The target is an SgcJ/EcaC family oxidoreductase from Bacteroidota.

Target sequence: MIWKIFLFRKQEAMTDEQIIRDKITTLGDIFKNPNDELFNTLFTADCDYITFMGEHLKGIKENLRVHTALANNWLFKGAELFTDIKQIKFPAENVAIVIATGAIKFRWQKKVNKKRLSINTNVFVKQNADWKIASFQNNRIKAPNFIQRLMMGK

Starting binder sequence: SEIEAYLARVLAAYYDDIAEFLKKLLAKLKRQKATGEGDEEDVDRKLRNAREAVKALKAGDFFKLNRISQNNFSGVKV

Here is the predicted structure of the unmutated complex.
Amino acid sequence: MIWKIFLFRKQEAMTDEQIIRDKITTLGDIFKNPNDELFNTLFTADCDYITFMGEHLKGIKENLRVHTALANNWLFKGAELFTDIKQIKFPAENVAIVIATGAIKFRWQKKVNKKRLSINTNVFVKQNADWKIASFQNNRIKAPNFIQRLMMGK
Amino acid sequence: SEIEAYLARVLAAYYDDIAEFLKKLLAKLKRQKATGEGDEEDVDRKLRNAREAVKALKAGDFFKLNRISQNNFSGVKV
């Protein structure tokens, strides 16, 4: 009994994990070509999106509108979001929490500027065998300055 | 608008990245003007816009920088 439940759970987790990883990869497209179809694929209708600056975008329509305005700025043309998944946890059968780092690489740069690295939490919910982001929160990673490092005793 | 304020804050958060771009853009446009590459009127307009963008960046006027950036430097690779 218990070993059958464990094997079933393990198989489902591998399939769910790959869907979630693919969604995180697809998330990069929100800066290239934001559109209704893409956003409906990635986000729940009532999704909360908290930007790296602390702005709370309420619902998929506001999320799309803000990203569209960003994409229309010529400086952001050709920008790519690069992500690195650090952790995936399944606190419930229909809930996943992803910790990832992300950075935007601009078209004039050969590689991502590591000073612009962010860390984010992605709360996914499972609906009809699909996973969508219900909550996204992003923070810029900041290294301690010289004074802070001195206070740490190194 | 709230969107304009958000975009201005985003541009401020990418100050050094944008400075790098404008430096490369200015160098490319100056070369195009000197060699006669491309449409002269288009190159001159883009060069004026790039100089205005540098002024805005140095002044910390990210609302103006956003407006200039929306005027499009299309066709220029850096």

All structures and binding outcomes described here are computed predictions, and none has been measured.

## Mutant 1: I3M+A13Q+Y14E

In the binder's first helix, I3 touches target R65, A13 meets target F52 and makes a backbone hydrogen bond to R116, and Y14 lies against target F76, F106 and R116. The mutant ranks lower than the start, which remains the running best.

E14 forms salt bridges with target R116 and R140 but leaves F76. Q13 adds target M53 and loses the backbone bond, while M3 adds target V66 and A69. The salt bridges may be poor compensation for an aromatic ring, although no edit is isolated.

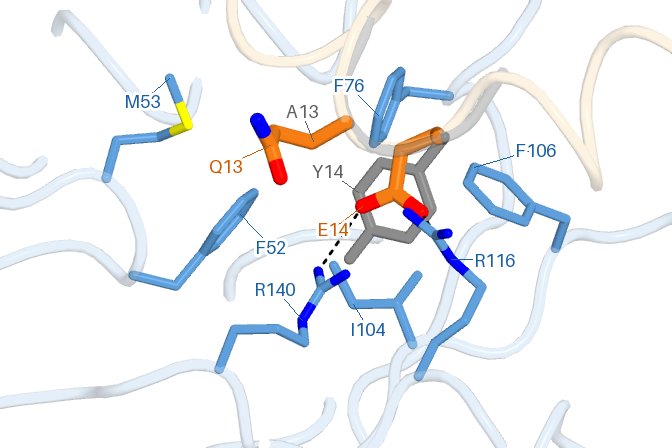
Y14E and A13Q near target F52, F76, F106, R116 and R140, with old side chains gray, new ones orange and target residues blue. Only one of the repeated predictions is pictured each time, with dashes for its possible hydrogen bonds; the discussion ignores those that don't recur across predictions.

## Mutant 2: I3R+I18K+S69T

Binder I3 contacts target R65, while I18 and the third helix's S69 both touch target L75. S69 also shares a backbone hydrogen bond with target W74. This combination ranks far lower than the running best.

The binder cannot be placed reliably, so there are no new contacts to interpret. Positive charges beside target R65 and the nonpolar L75 could be unfavorable, as could a branched threonine in a helix, but these are guesses.

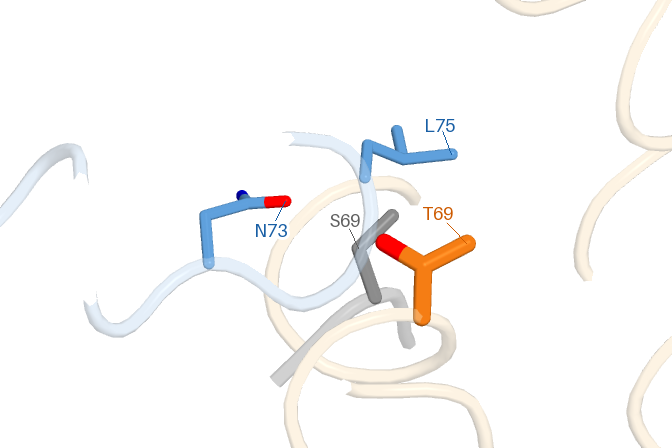
S69T near target N73 and L75, with the mutant laid onto the earlier design's pose.

## Mutant 3: D17L+F21E

Binder D17 touches target F106, hydrogen bonds to Q109 and N113, makes a backbone bond to W108 and pairs with the charge of R116. Binder F21 rests against target W74, L75 and W108. Replacing both lowers the rank.

L17 retains only target F106, and E21 loses target L75. Leucine cannot reproduce aspartate's polar network, which is a plausible cause, though the new charge among the target's tryptophans may also contribute.

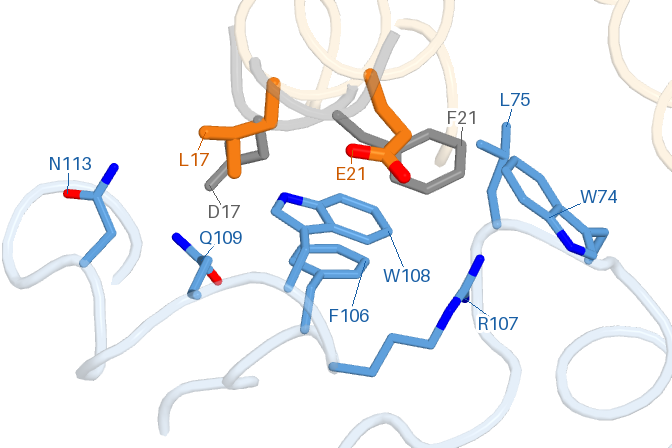
D17L and F21E with target W74, L75, F106, W108, Q109 and N113.

## Mutant 4: F21K+S74E

Binder F21 contacts target W74, L75 and W108, whereas binder S74 sits in a loop with no lasting target partner. The rank is essentially unchanged, and neither edit is kept.

K21 still touches both target tryptophans, despite the like charge of target R107 nearby. Its long carbon chain may partly stand in for the ring. Binder D17 loses its backbone bond to target W108, suggesting that this bond is dispensable.

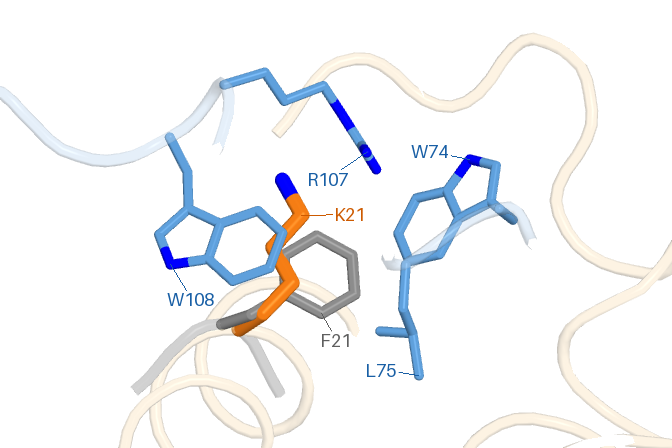
F21K among target W74, L75, R107 and W108.

## Mutant 5: R9H

On the binder's first helix, R9 lies along target M53 and forms a salt bridge with target E55. With histidine here, the design ranks about level with the running best.

H9 keeps both partners, with a hydrogen bond replacing the salt bridge. A full positive charge therefore seems unnecessary at this position.

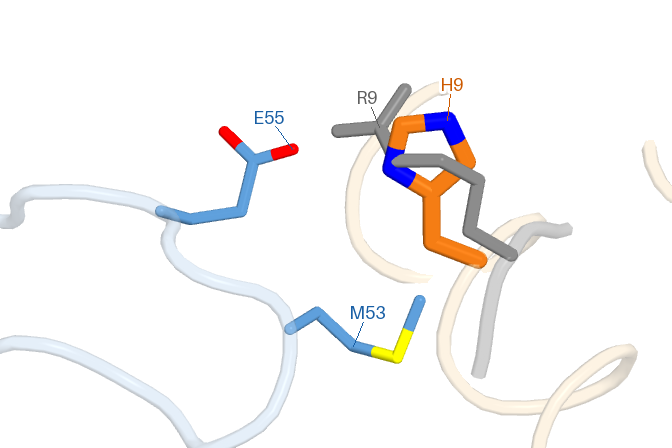
R9H beside target M53 and E55.

## Mutant 6: D16E+I18Y

Binder D16 forms a salt bridge with target R116, and binder I18 touches target L75. The pair leaves the rank about where it was.

E16 preserves the bridge, and Y18 reaches target W74 and W108 as well as L75. The binder also shifts, gaining some contacts while its V10, A13 and D17 lose touch with target F76, F52 and F106, respectively. Gains and losses may cancel, since a larger side chain can rearrange contacts well beyond its own site.

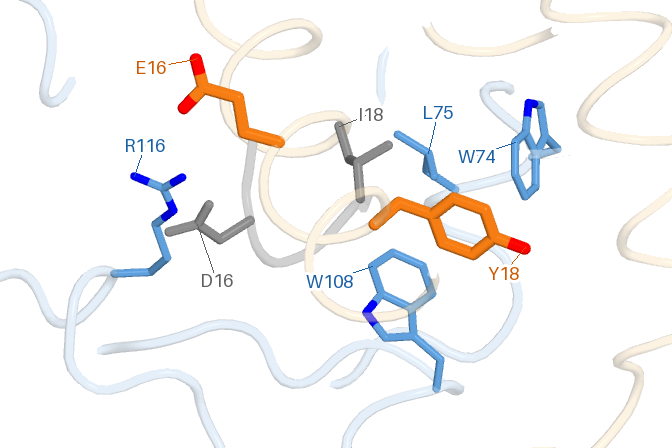
I18Y and D16E with target W74, L75, W108 and R116.

## Mutant 7: Y14F+E20Y+F21Q

Binder Y14 meets target F76, F106 and R116. Farther along the helix, E20 touches target W108, and F21 touches target W74, L75 and W108. No clear change in rank follows.

F14 keeps the tyrosine's partners and adds target F52 and I104, while Y20 and Q21 retain their predecessors' contacts. The hydroxyl at position 14 appears expendable, although opposing effects could be hidden within this combination.

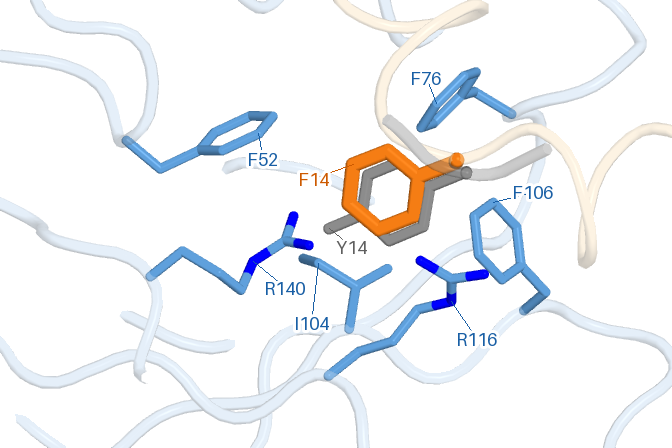
Y14F among target F52, F76, I104, F106, R116 and R140.

## Mutant 8: R9A

This edit removes most of binder R9, the side chain that contacts target M53 and pairs with target E55. The mutant ranks about the same as the running best.

A9 only grazes target M53, and the salt bridge is gone. Because the edit stands alone, it is good evidence that the bridge adds little to predicted binding, perhaps because water competes well for both charges.

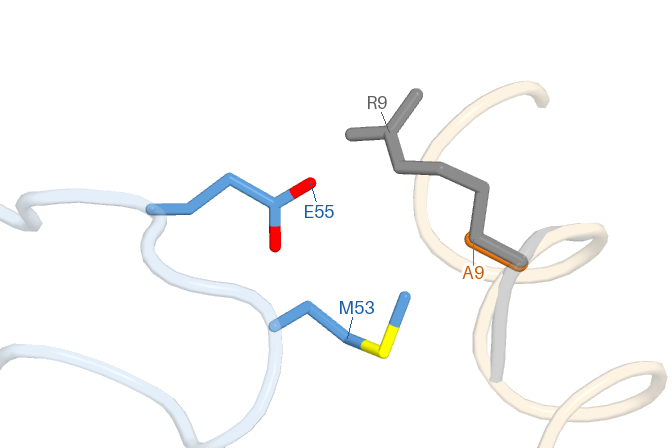
R9A near target M53 and E55.

## Mutant 9: L7M+D16K+F21D

Binder L7 sits against target A69 and L70, D16 pairs with target R116, and F21 contacts target W74, L75 and W108. Together the edits rank lower.

M7 extends to target N73 and F76, and D21 keeps the ring's neighbors while hydrogen bonding to target W108. K16, however, loses the salt bridge and scarcely reaches target R116. Either the charge reversal or the cost of drawing an aspartate out of water could outweigh the added contacts.

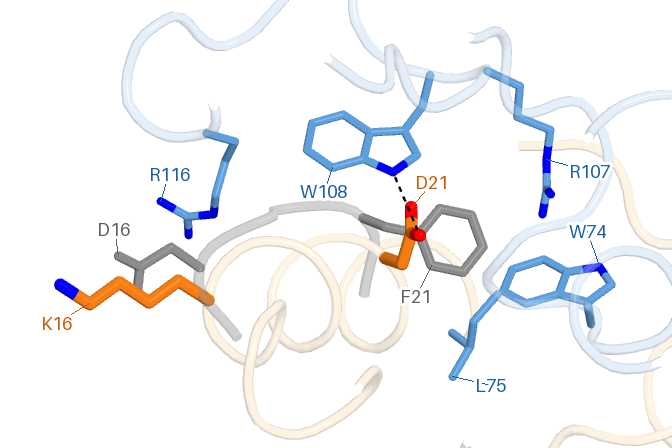
F21D and D16K with target W74, L75, R107, W108 and R116.

## Mutant 10: N72L

The binder's N72, in its third helix, leans on target W74. Leucine makes no appreciable difference to the rank.

L72 has no persistent contact with the target, so the original contact probably contributes little. A hydrophobic side chain placed near a tryptophan does not necessarily engage it.

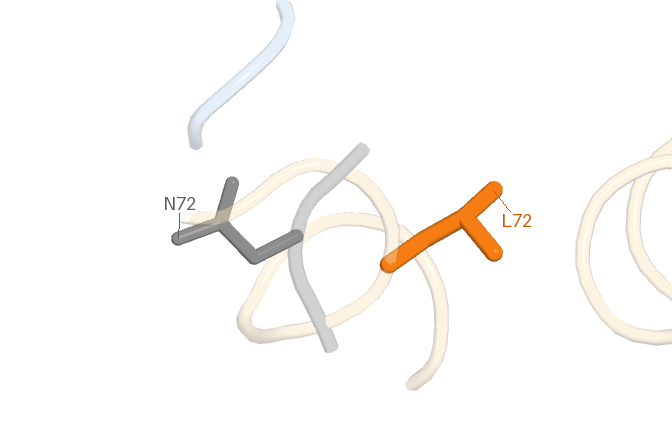
N72L, with the old binder laid onto the new pose and no target residue close enough to draw.

## Mutant 11: L7F+F21Q+N72L

Binder L7 contacts target A69 and L70, F21 contacts target W74, L75 and W108, and binder N72 also touches that W74. The result ranks far below the running best.

F7 keeps the same partners, Q21 loses target L75, and L72 makes no lasting contact. Binder D17, though unedited, loses interactions with target F106, W108 and Q109. Since the other edits appear in mutants of unchanged rank, suspicion falls on the bulky F7, which might disturb how the helix sits. An effect of the combination is also possible.

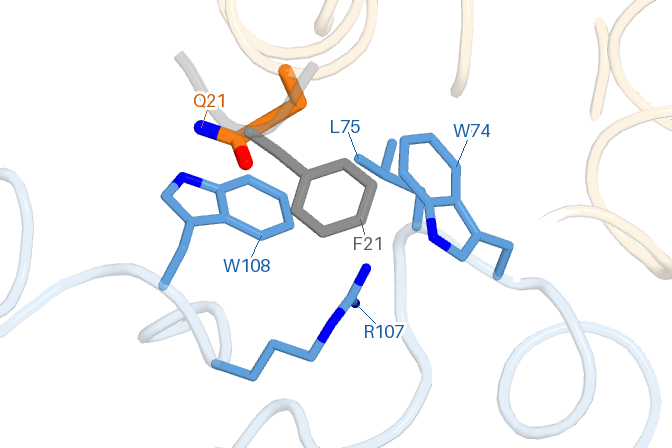
F21Q beside target W74, L75, R107 and W108.

## Mutant 12: R9H+A13E

Binder R9 engages target M53 and E55, while A13 touches target F52 and makes a backbone bond to target R116. This mutant roughly ties with the running best.

H9 now contacts only target M53. E13 preserves alanine's interactions and adds a salt bridge to target R140. There seems to be room for a longer residue at position 13, but the new charge pair brings no evident benefit.

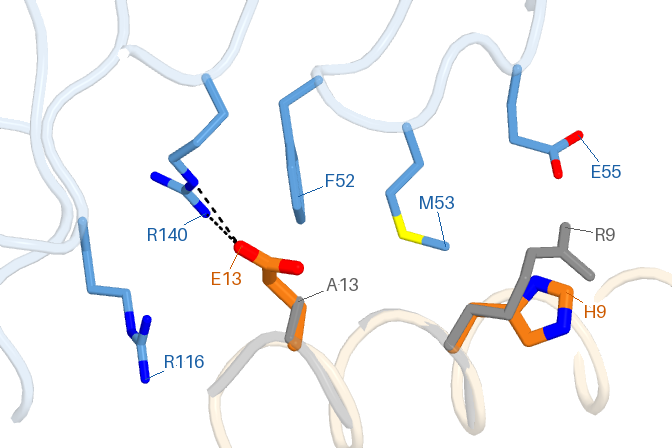
A13E and R9H with target F52, M53, E55, R116 and R140.

## Mutant 13: R9E+D17N+F73H

Binder R9 meets target M53 and E55, D17 holds its polar network with target W108, Q109, N113 and R116, and the binder loop's F73 touches target W74. The mutant ranks lower, leaving the start as the running best.

E9 keeps only target M53, and H73 has no stable partner. N17 touches target F106 but loses the whole polar network, despite being close to aspartate in shape. Taken with mutant 3, this suggests that the negative charge at position 17 matters, though neither mutant isolates it.

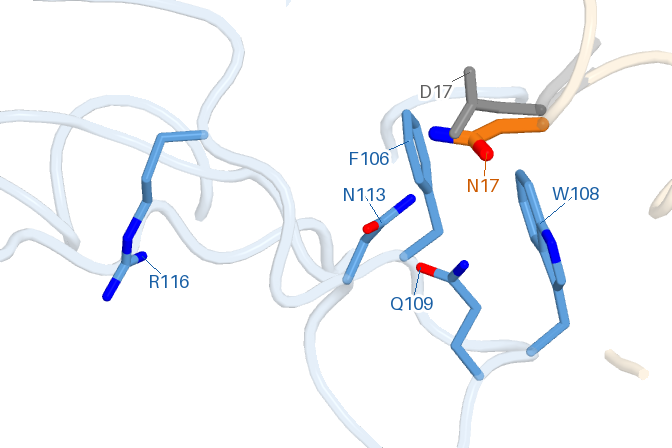
D17N near target F106, W108, Q109, N113 and R116.

## Mutant 14: Y6S+L7I+E20N

Binder Y6 lies across target T51, E55 and V66, L7 meets target A69 and L70, and E20 touches target W108. This design ranks higher and becomes the running best, carrying all three edits forward.

S6 hydrogen bonds to target E55, I7 keeps leucine's partners, and N20 has no steady contact. Elsewhere, binder L65 and V76 reach target L75 and W74, respectively, while D17 loses its backbone bond to target W108. The more distant gains may help, but the local contacts do not explain the rise.

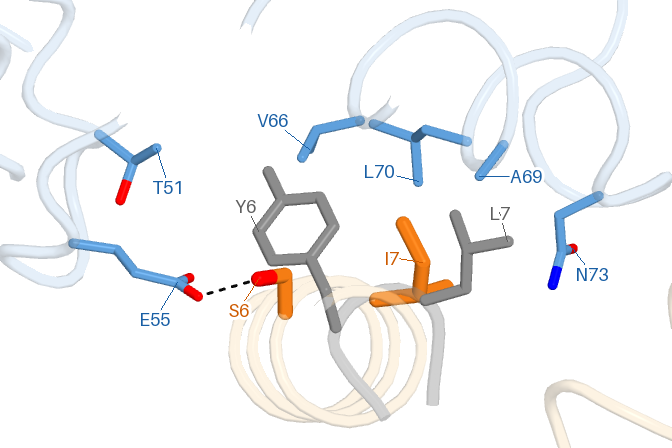
Y6S and L7I with target T51, E55, V66, A69, L70 and N73.

## Mutant 15: I3L+F73L

In the new running best, binder I3 touches target R65 and binder F73 touches target W74. The rank hardly moves, and the edits are dropped.

L3 adds target V66 and A69, and L73 maintains the tryptophan contact. Both sites appear to tolerate one hydrophobic residue in place of another.

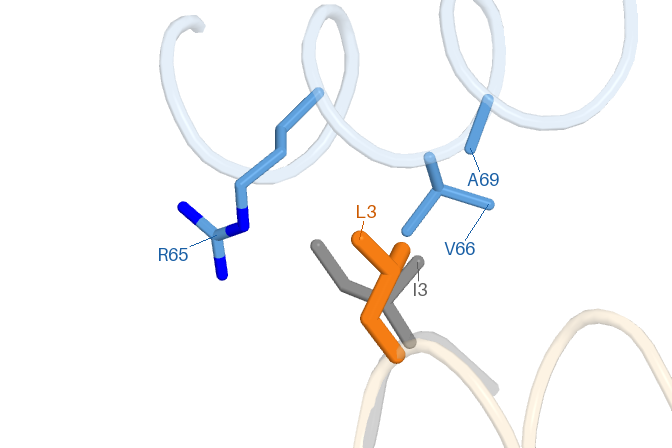
I3L beside target R65, V66 and A69.

## Mutant 16: S69L

Binder S69 touches target L75, and its backbone hydrogen bonds to that of target W74. The leucine mutant ranks higher, so S69L joins the running best.

L69 lies against both target residues, although the backbone bond disappears. In the binder's first helix, L11 gains target L75, and D17 and I18 gain target W108, while D17 loses target F106 and Q109. The improvement belongs to this single edit, and a likely reason is that leucine covers the nonpolar patch better than a small, polar serine.

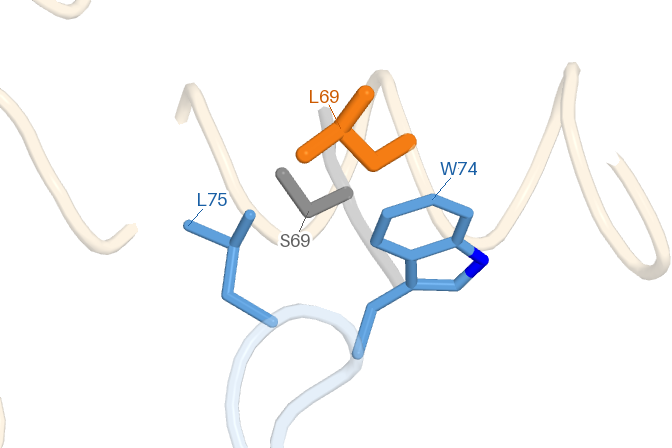
S69L near target W74 and L75, with the old binder laid onto the new pose.

## Mutant 17: S6Y+Y14F

Binder S6 hydrogen bonds to target E55, and Y14 now contacts target F52, F106 and R116. The pair ranks higher than the running best, and both edits are kept.

The restored Y6 spreads across target T51, M53, E55, V66 and L70, while neighboring I7 loses target A69 and L70. F14 retains its partners and adds target L75. Broader nonpolar contact may explain the gain, but neither edit can take sole credit. Context may matter too, since Y6 is removed in the higher-ranking mutant 14 and Y14F appears in the level mutant 7.

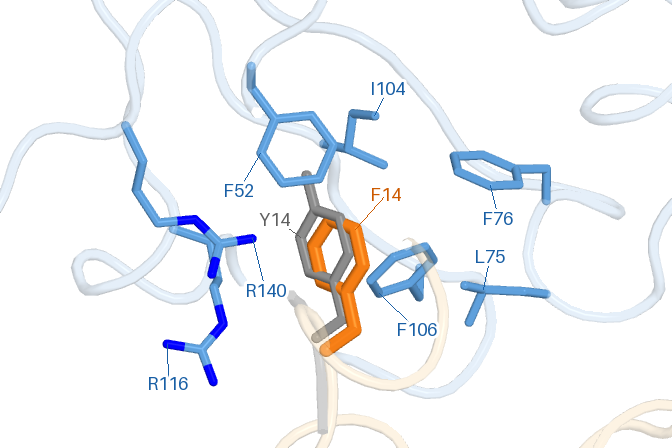
Y14F with target F52, L75, F76, I104, F106, R116 and R140.

## The final design and what the target favors

Mutant 17 is the overall best. It differs from the start by L7I+Y14F+E20N+S69L, ranks far higher, and has a confidently predicted interface.

Final binder sequence: SEIEAYIARVLAAFYDDIANFLKKLLAKLKRQKATGEGDEEDVDRKLRNAREAVKALKAGDFFKLNRILQNNFSGVKV

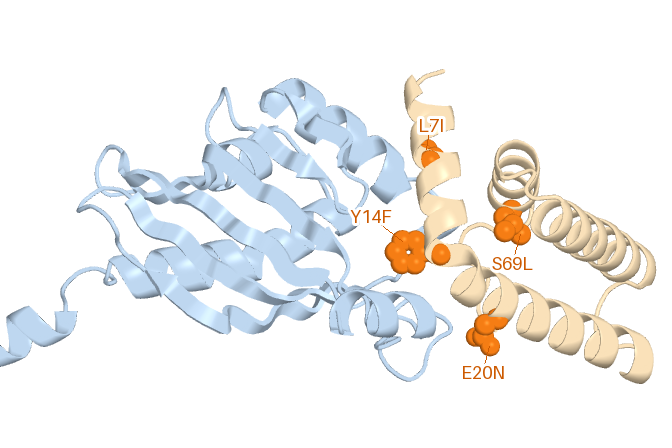
The whole final complex, with the target pale blue, the binder pale orange and side chains that differ from the start as orange spheres.

The predictions favor a first helix with a largely nonpolar face. Binder Y6 and V10 cover the surface around target M53 and L70, and an aromatic ring at position 14 sits by target F52 and F106. Binder L11, I18, F21 and L69 gather around target W74, with leucine at position 69 the clearest individual gain in predicted binding. Binder N66 and Q70 add hydrogen bonds along the same stretch of the target.

Beside target R116, the predictions favor acidic binder residues: aspartate or glutamate at position 16, and aspartate at 17, which also bonds to target Q109 and N113. Binder positions 9 and 72 are more forgiving, and position 21 can accept lysine or, in some combinations, glutamine.

The binder changes to avoid are less certain, because each comes from a combined mutant. They include losing the negative charge at 16 or 17, placing an acid at 14 or 21, enlarging position 7 to phenylalanine, and combining positive charges at 3 and 18 with threonine at 69.